# Side-chain swaps in a minibinder against a RelE/StbE mRNA interferase

The starting design is an 82-residue minibinder, modelled with two helices and a short strand lying against the mRNA interferase RelE/StbE from Dyadobacter. All structures and binding outcomes here are computed predictions, not measurements.

Target sequence: MKYKVSYAKRALKELSKLPSKAVGQMVKKINSLAENPYQAGVRKLTDTDEIYRARVGNYRILYEINDGELHVIIVAIGDRKDVYSR

Starting design: SEEERRRNRLLREIVSDYHKALKVALKKGPKEGLAAIADVKRKRNDAVDGMPDKVPASPALFLALTAMGGANKAEKELKKLQ

Folding the sequences together gives this model.
């Protein structure tokens, strides 16, 4: 079952600064998450929230899953260091 | 919805503006090309700031992000020529 995808404003701002090739790779991965947001290789970041991380090359994607609405929300995108750090 | 249609039109305008800026760079050279890209980047930043907290994925959004990536690369290459 395919999930709807939305982007948080922060994620859009980060995507708008990437090269076209990286944008294409990110969107391809995001479409894959829409088909299966629990796919192998993703990591749940908390025990209590539906917040996950996926990898695309040197980039990371932070996303939320809302199973009740079949909705994946892309929260943040960035370099490995930036997505984790405060 | 009317808001979604308005957003998609804005996104298509941004794509057109980036393509025009790339054409300016090809025809008139790096100085004029960089100025045109800078103007479109300001419009992009204003548009993104004005978007809702969550924006549905769409073909128009994908094309706009791809065009922005192309413009970012072109800007980098044009700066090398100055």
């Amino acid at each position: 079952m395919k999930y709807k995808v939305s982007y948080a404003k922060r994620a859009l701002k980060e995507l708008s600064k990437l090269p076209s090739k990286a944008v294409g790779q990110m969107v391809k991965k995001i479409n894959s998450l829409a088909e299966n947001p629990y796919q192998a290789g993703v990591r749940k970041l908390t025990d209590t929230d539906e917040i996950y991380r996926a990898r695309v090359g040197n980039y990371r994607i932070l996303y939320e899953i809302n199973d009740g609405e079949l909705h994946v929300i892309i929260v943040a995108i960035g370099d490995r260091k930036d997505v984790y750090s405060r | 919805s009317e808001e979604e249609r308005r957003r998609n039109r804005l996104l298509r305008e941004i794509v057109s503006d980036y393509h025009k800026a790339l054409k300016v760079a090809l025809k008139k050279g790096p100085k004029e090309g960089l100025a045109a890209i800078a103007d479109v980047k300001r419009k992009r930043n204003d548009a993104v700031d004005g978007m809702p907290d969550k924006v549905p994925a769409s073909p128009a959004l994908f094309l706009a992000l791809t065009a922005m990536g192309g413009a970012n690369k072109a800007e980098k290459e044009l700066k090398k020529l100055q």

Binder residues Asp53, Val55 and Ala57 pair backbone to backbone with target Lys9, Tyr7 and Val5. The binder's second helix sets Val48 against target Lys13, while its third lays Leu61, Phe62 and Leu65 across target Tyr7, Leu12, Leu15 and Val27, then runs past target Ser20. Every swap is made in the binder, on the best design so far.

## Tyrosine in place of Ala57

Predicted affinity with tyrosine at 57 turns out far lower. Alanine fits against target Val5 and Tyr7, whereas the variant cannot be placed reliably. The ring probably crowds the strand pairing.

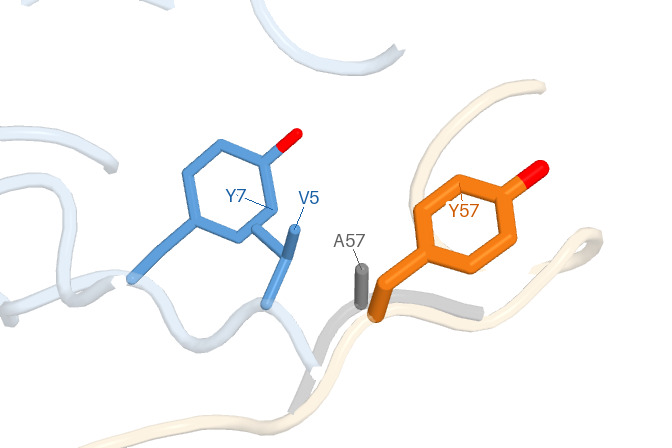
Tyrosine in place of Ala57 beside target Val5 and Tyr7, with the old side chain gray, the new one orange and target residues blue. The close-ups each come from a single predicted structure, whose polar contacts are dashed; only those that persist from model to model count as bonds in the text.

## Arginine in place of Met51

Computed against the start, arginine at 51 is strongly negative for binding. The methionine's backbone hydrogen-bonds to target Lys9, and after the swap no convincing complex forms. Arginine may repel that lysine or unsettle the loop.

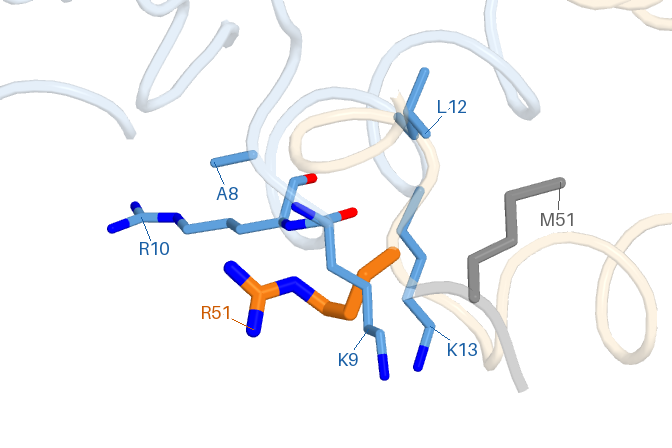
Arginine in place of Met51, overlaid on the earlier pose near target Lys9, Arg10 and Lys13.

## Glutamate in place of Asp53

The binder takes glutamate at 53, and predicted binding is essentially unchanged. Either acid makes the same main-chain hydrogen bond with target Lys9, so the extra length seems immaterial. Aspartate stays.

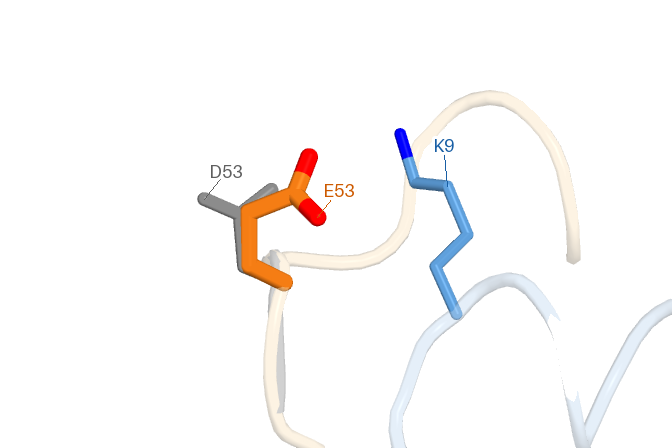
Glutamate in place of Asp53, beside target Lys9.

## Tryptophan in place of Phe62, asparagine in place of Thr66

With tryptophan at 62 and asparagine at 66, the predicted outlook is neutral. The larger ring still rests on target Val27. Asparagine gives up threonine's backbone hydrogen bond to target Ser20 and only grazes target Val23. Neither swap is kept.

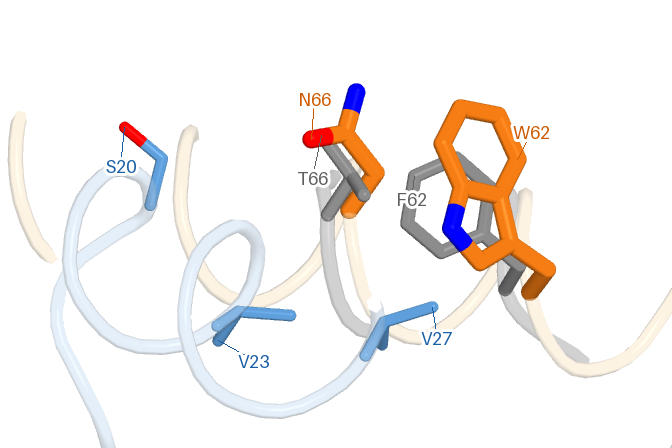
Tryptophan and asparagine in place of Phe62 and Thr66, near target Ser20, Val23 and Val27.

## Isoleucine in place of Lys54, phenylalanine in place of Ala57

The design with Ile54 and Phe57 has lower predicted affinity than the start. Position 54 shifts from target Ile73 to target Ala8. Phenylalanine preserves the backbone bond with target Val5 and still touches target Tyr7, but loses alanine's packing against that valine. Either swap could be responsible.

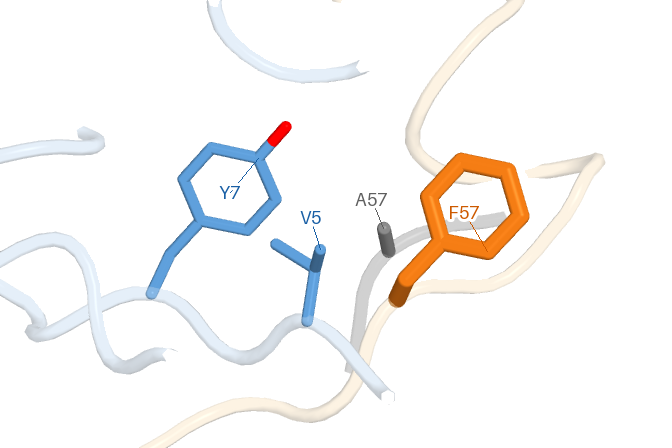
Phenylalanine in place of Ala57, beside target Val5 and Tyr7.

## Glutamine in place of Leu61, tyrosine in place of Leu65

Modelled affinity with Gln61 and Tyr65 comes out much lower. Leu61 covers target Tyr7 and Leu12, and Leu65 covers target Leu15 and Ser16; without them the docking is uncertain. Added polarity and bulk plausibly suit this largely hydrophobic patch poorly.

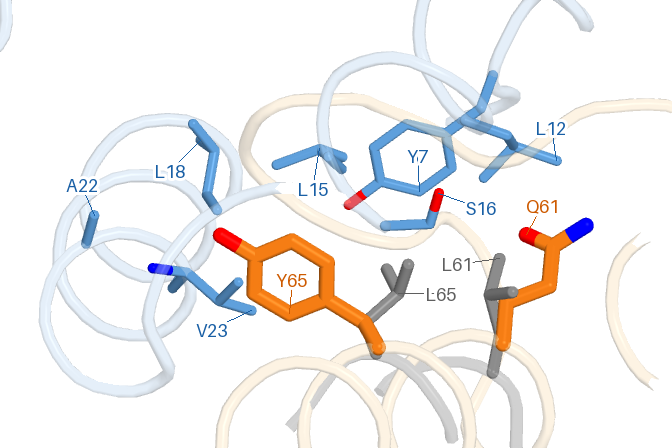
Glutamine and tyrosine in place of Leu61 and Leu65, overlaid on the earlier pose near target Tyr7, Leu12 and Leu15.

## Alanine in place of Lys23, histidine in place of Thr66

Computed against the start, Ala23 with His66 is positive for binding. Histidine retains the backbone hydrogen bond to target Ser20 and also leans on that serine. Binder position 23 has no consistent target contact either way, so histidine is the likelier contributor, though the swaps are not tested apart. Both carry forward.

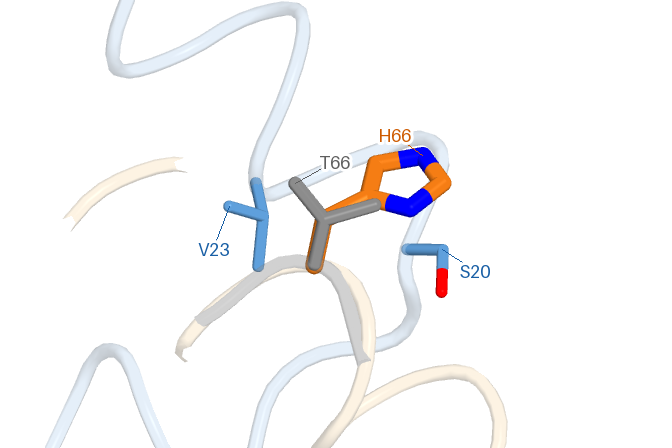
Histidine in place of Thr66, near target Ser20 and Val23.

## Phenylalanine in place of Lys54

Phenylalanine goes in at 54, and the result is a steep decline in predicted binding. Lysine lies against target Ile73, but the variant finds no dependable placement. A flexible chain may fit this strand edge better than a rigid hydrophobic ring.

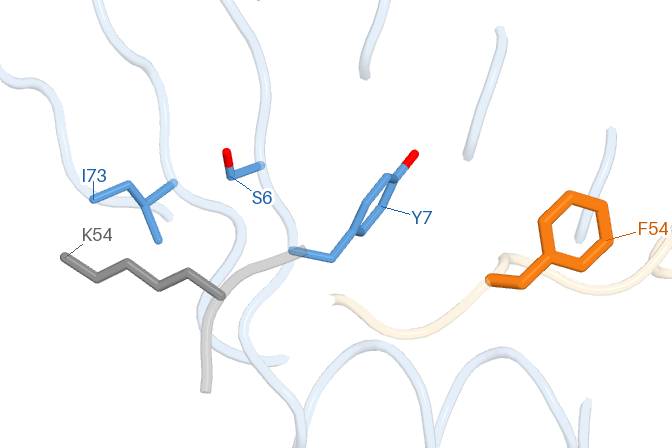
Phenylalanine in place of Lys54, overlaid on the earlier pose near target Ser6, Tyr7 and Ile73.

## Aspartate in place of Lys73

For aspartate at binder position 73, the computed outlook is positive. Lysine makes no lasting contact, whereas aspartate touches target Ser20 and hydrogen-bonds to its backbone. That serine begins a helix, where exposed amides generally welcome a carboxylate.

Elsewhere, Arg44 gains a hydrogen bond to target Ser16, His66 meets target Val23, and Asn72 meets target Lys17. In exchange, His66 loses its bond to target Ser20, Ala57 leaves target Tyr7, and Leu65 leaves target Ser16. Asp73 is kept.

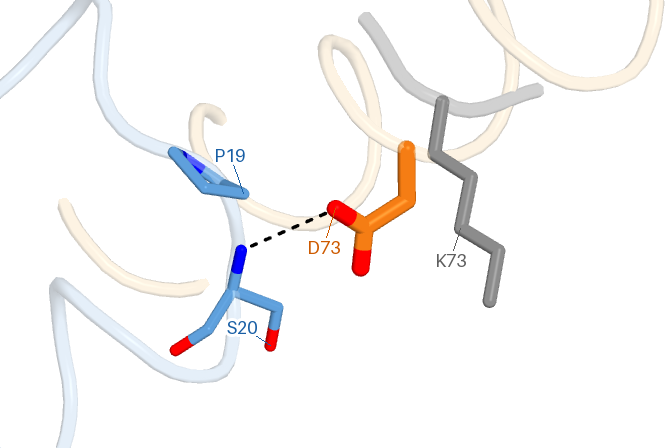
Aspartate in place of Lys73, beside target Pro19 and Ser20.

## Alanine in place of both Val48 and Pro52

The design with alanines at 48 and 52 has far lower expected affinity than the best design so far. Valine rests on target Lys13 and proline brushes target Lys9; the variant has no well-defined binding mode. Lost packing, a looser loop or both could explain this.

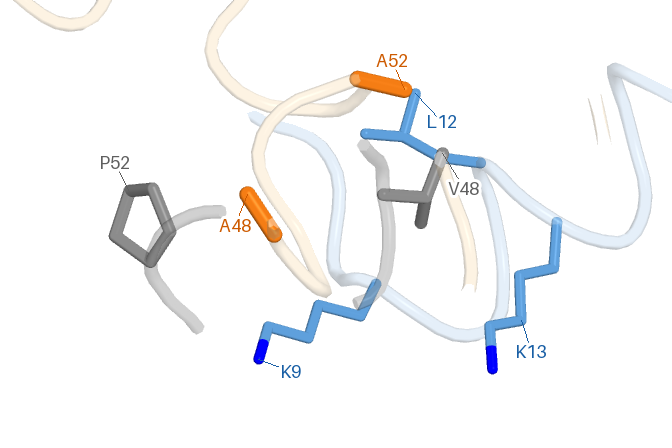
Alanines in place of Val48 and Pro52, overlaid on the earlier pose near target Lys9, Leu12 and Lys13.

## Leucine in place of Gly69

Predicted affinity with leucine at 69 turns out far lower. Glycine skims target Leu18, Pro19, Ser20 and Val23. Leucine presses on target Ser16, Leu18 and Val23, and Asp73 gains a hydrogen bond to target Ser20. However, Arg44 loses a bond to target Ser16, and His66 and Asn72 come off target Val23 and Leu18. The side chain probably wedges apart surfaces that glycine lets approach closely.

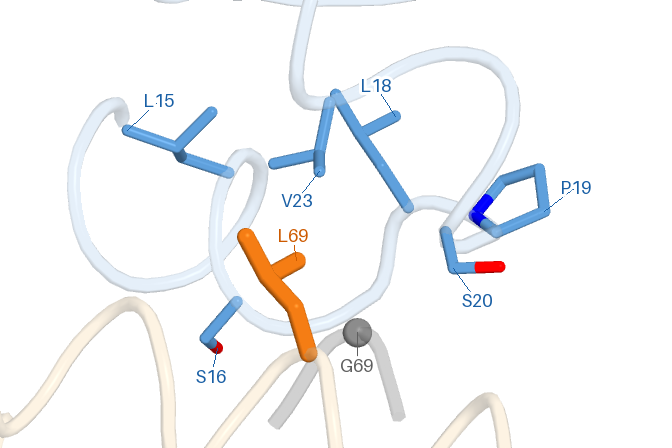
Leucine in place of Gly69, among target Ser16, Leu18, Ser20 and Val23.

## Phenylalanine in place of Ala57, leucine in place of His66

Computed against the best design so far, Phe57 with Leu66 is strongly negative for binding. The old residues contact target Val5 and Val23 respectively, and the new complex is too uncertain to read. Bulk at 57 is again suspect, though losing histidine may contribute.

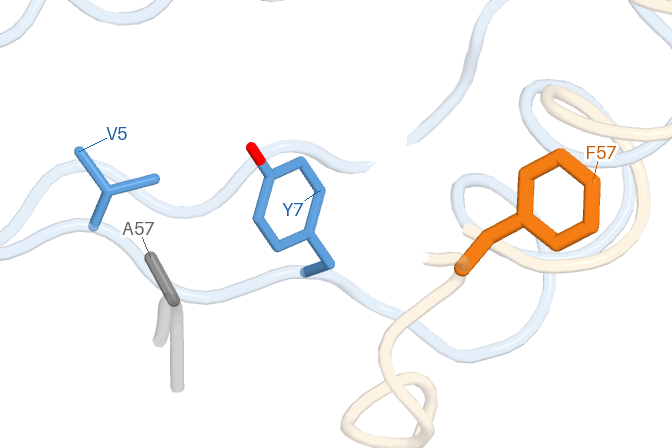
Phenylalanine in place of Ala57, overlaid on the earlier pose beside target Val5 and Tyr7.

## Threonine in place of Val48

The binder takes threonine at 48, and predicted binding falls sharply. Valine sits against target Lys13, while the variant settles into no reliable position. The two side chains are nearly the same shape, which suggests that this site needs a nonpolar surface.

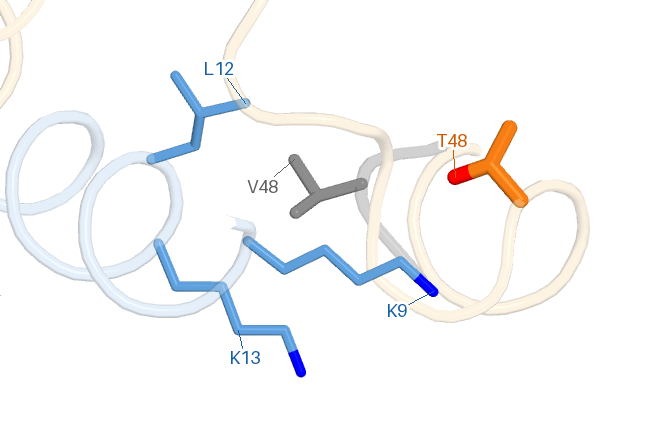
Threonine in place of Val48, overlaid on the earlier pose near target Lys9, Leu12 and Lys13.

## Phenylalanine in place of Ala57, isoleucine in place of Leu61

With Phe57 and Ile61, the modelled outlook is strongly negative. Alanine pairs with target Val5 and leucine covers target Tyr7 and Leu12, but no trustworthy arrangement emerges for their replacements. Crowding at 57 could suffice, leaving isoleucine's own effect unknown.

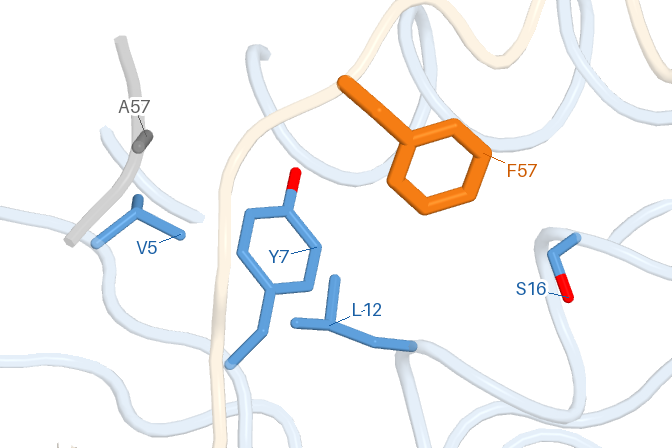
Phenylalanine in place of Ala57, overlaid on the earlier pose with target Val5, Tyr7 and Leu12.

## Tyrosine in place of both Val55 and Phe62

The design with tyrosines at 55 and 62 has predicted affinity similar to the best design so far. Tyr55 keeps valine's backbone pairing with target Tyr7 and its contact with target Leu12. Tyr62 stays on target Val27 and adds packing and a hydrogen bond to target Tyr7, perhaps offset by Arg44 losing a bond to target Ser16. Neither is kept.

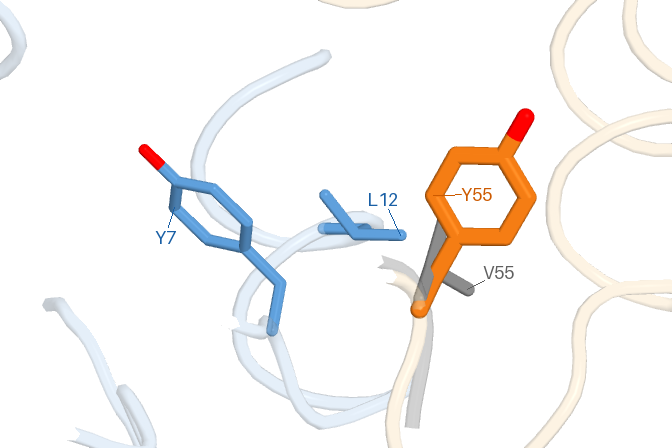
Tyrosine in place of Val55, beside target Tyr7 and Leu12.

## Aspartate in place of Met51

Expected affinity with aspartate at 51 comes out much lower. Methionine's backbone bonds to target Lys9, whereas the variant cannot be docked with confidence. Since both charges fare badly, simple repulsion is an insufficient explanation; methionine's nonpolar chain may support the loop.

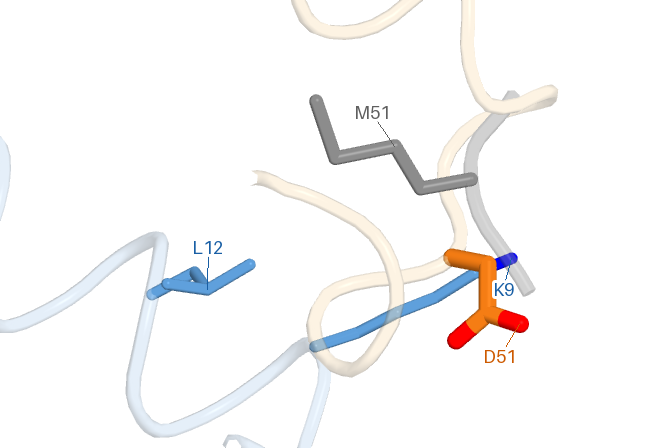
Aspartate in place of Met51, overlaid on the earlier pose near target Lys9 and Leu12.

## Histidine in place of Phe62, threonine in place of Met68

Computed against the best design so far, His62 with Thr68 is positive for binding. Histidine keeps the contact with target Val27 and adds packing and a hydrogen bond to target Tyr7. Threonine, like methionine, touches target Ser16. Val48 reaches target Lys9 and Ala57 regains target Tyr7, while Arg44 loses its hydrogen bonds to target Ser16 and Asn72 leaves target Lys17.

Tyr62 makes similar contacts in a design with no predicted gain, so the new bond alone may not explain this result. Both swaps are kept.

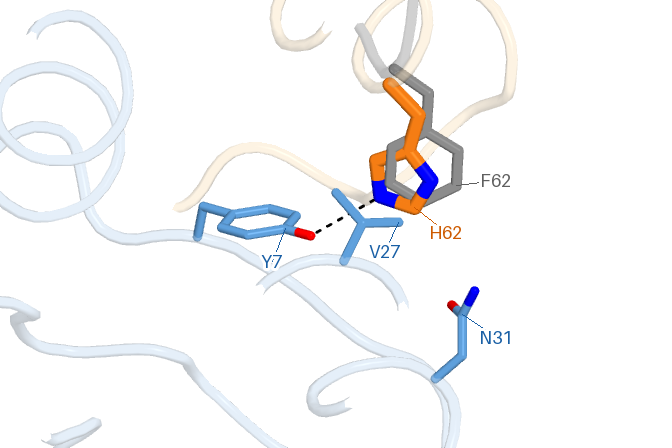
Histidine in place of Phe62, near target Tyr7, Val27 and Asn31.

## The final design and what the target wants

The best design overall carries Ala23, His62, His66, Thr68 and Asp73. It is predicted to bind far better than the start, with a confidently modelled interface.

Final design: SEEERRRNRLLREIVSDYHKALAVALKKGPKEGLAAIADVKRKRNDAVDGMPDKVPASPALHLALHATGGANDAEKELKKLQ

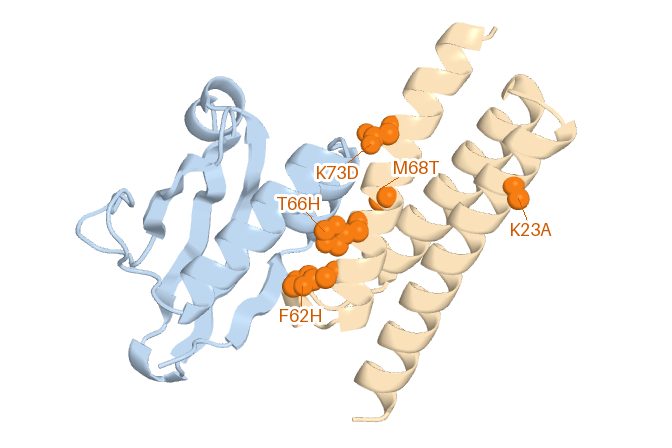
The final complex, with the target pale blue, the binder pale orange and side chains that differ from the start as orange spheres.

The predictions favor a binder that pairs its backbone with target Val5, Tyr7 and Lys9, with small alanine at 57, lysine at 54, and nonpolar Val48 and Met51 alongside. Binder positions 53 and 55 appear more forgiving.

Along the third helix, they favor leucines at 61 and 65 over target Tyr7, Leu12 and Leu15, and a ring at 62 against target Val27. Farther along, they prefer a close, polar fit: His66 by target Val23, Thr68 by target Ser16, glycine at 69, and aspartate at 73 bonding to the backbone of target Ser20. Support for the leucines, histidines and threonine comes only from paired swaps.

The predictions argue against aromatic rings at 54 or 57, charge at 51, a hydroxyl at 48, and bulk at 69, even when that bulk makes new contacts.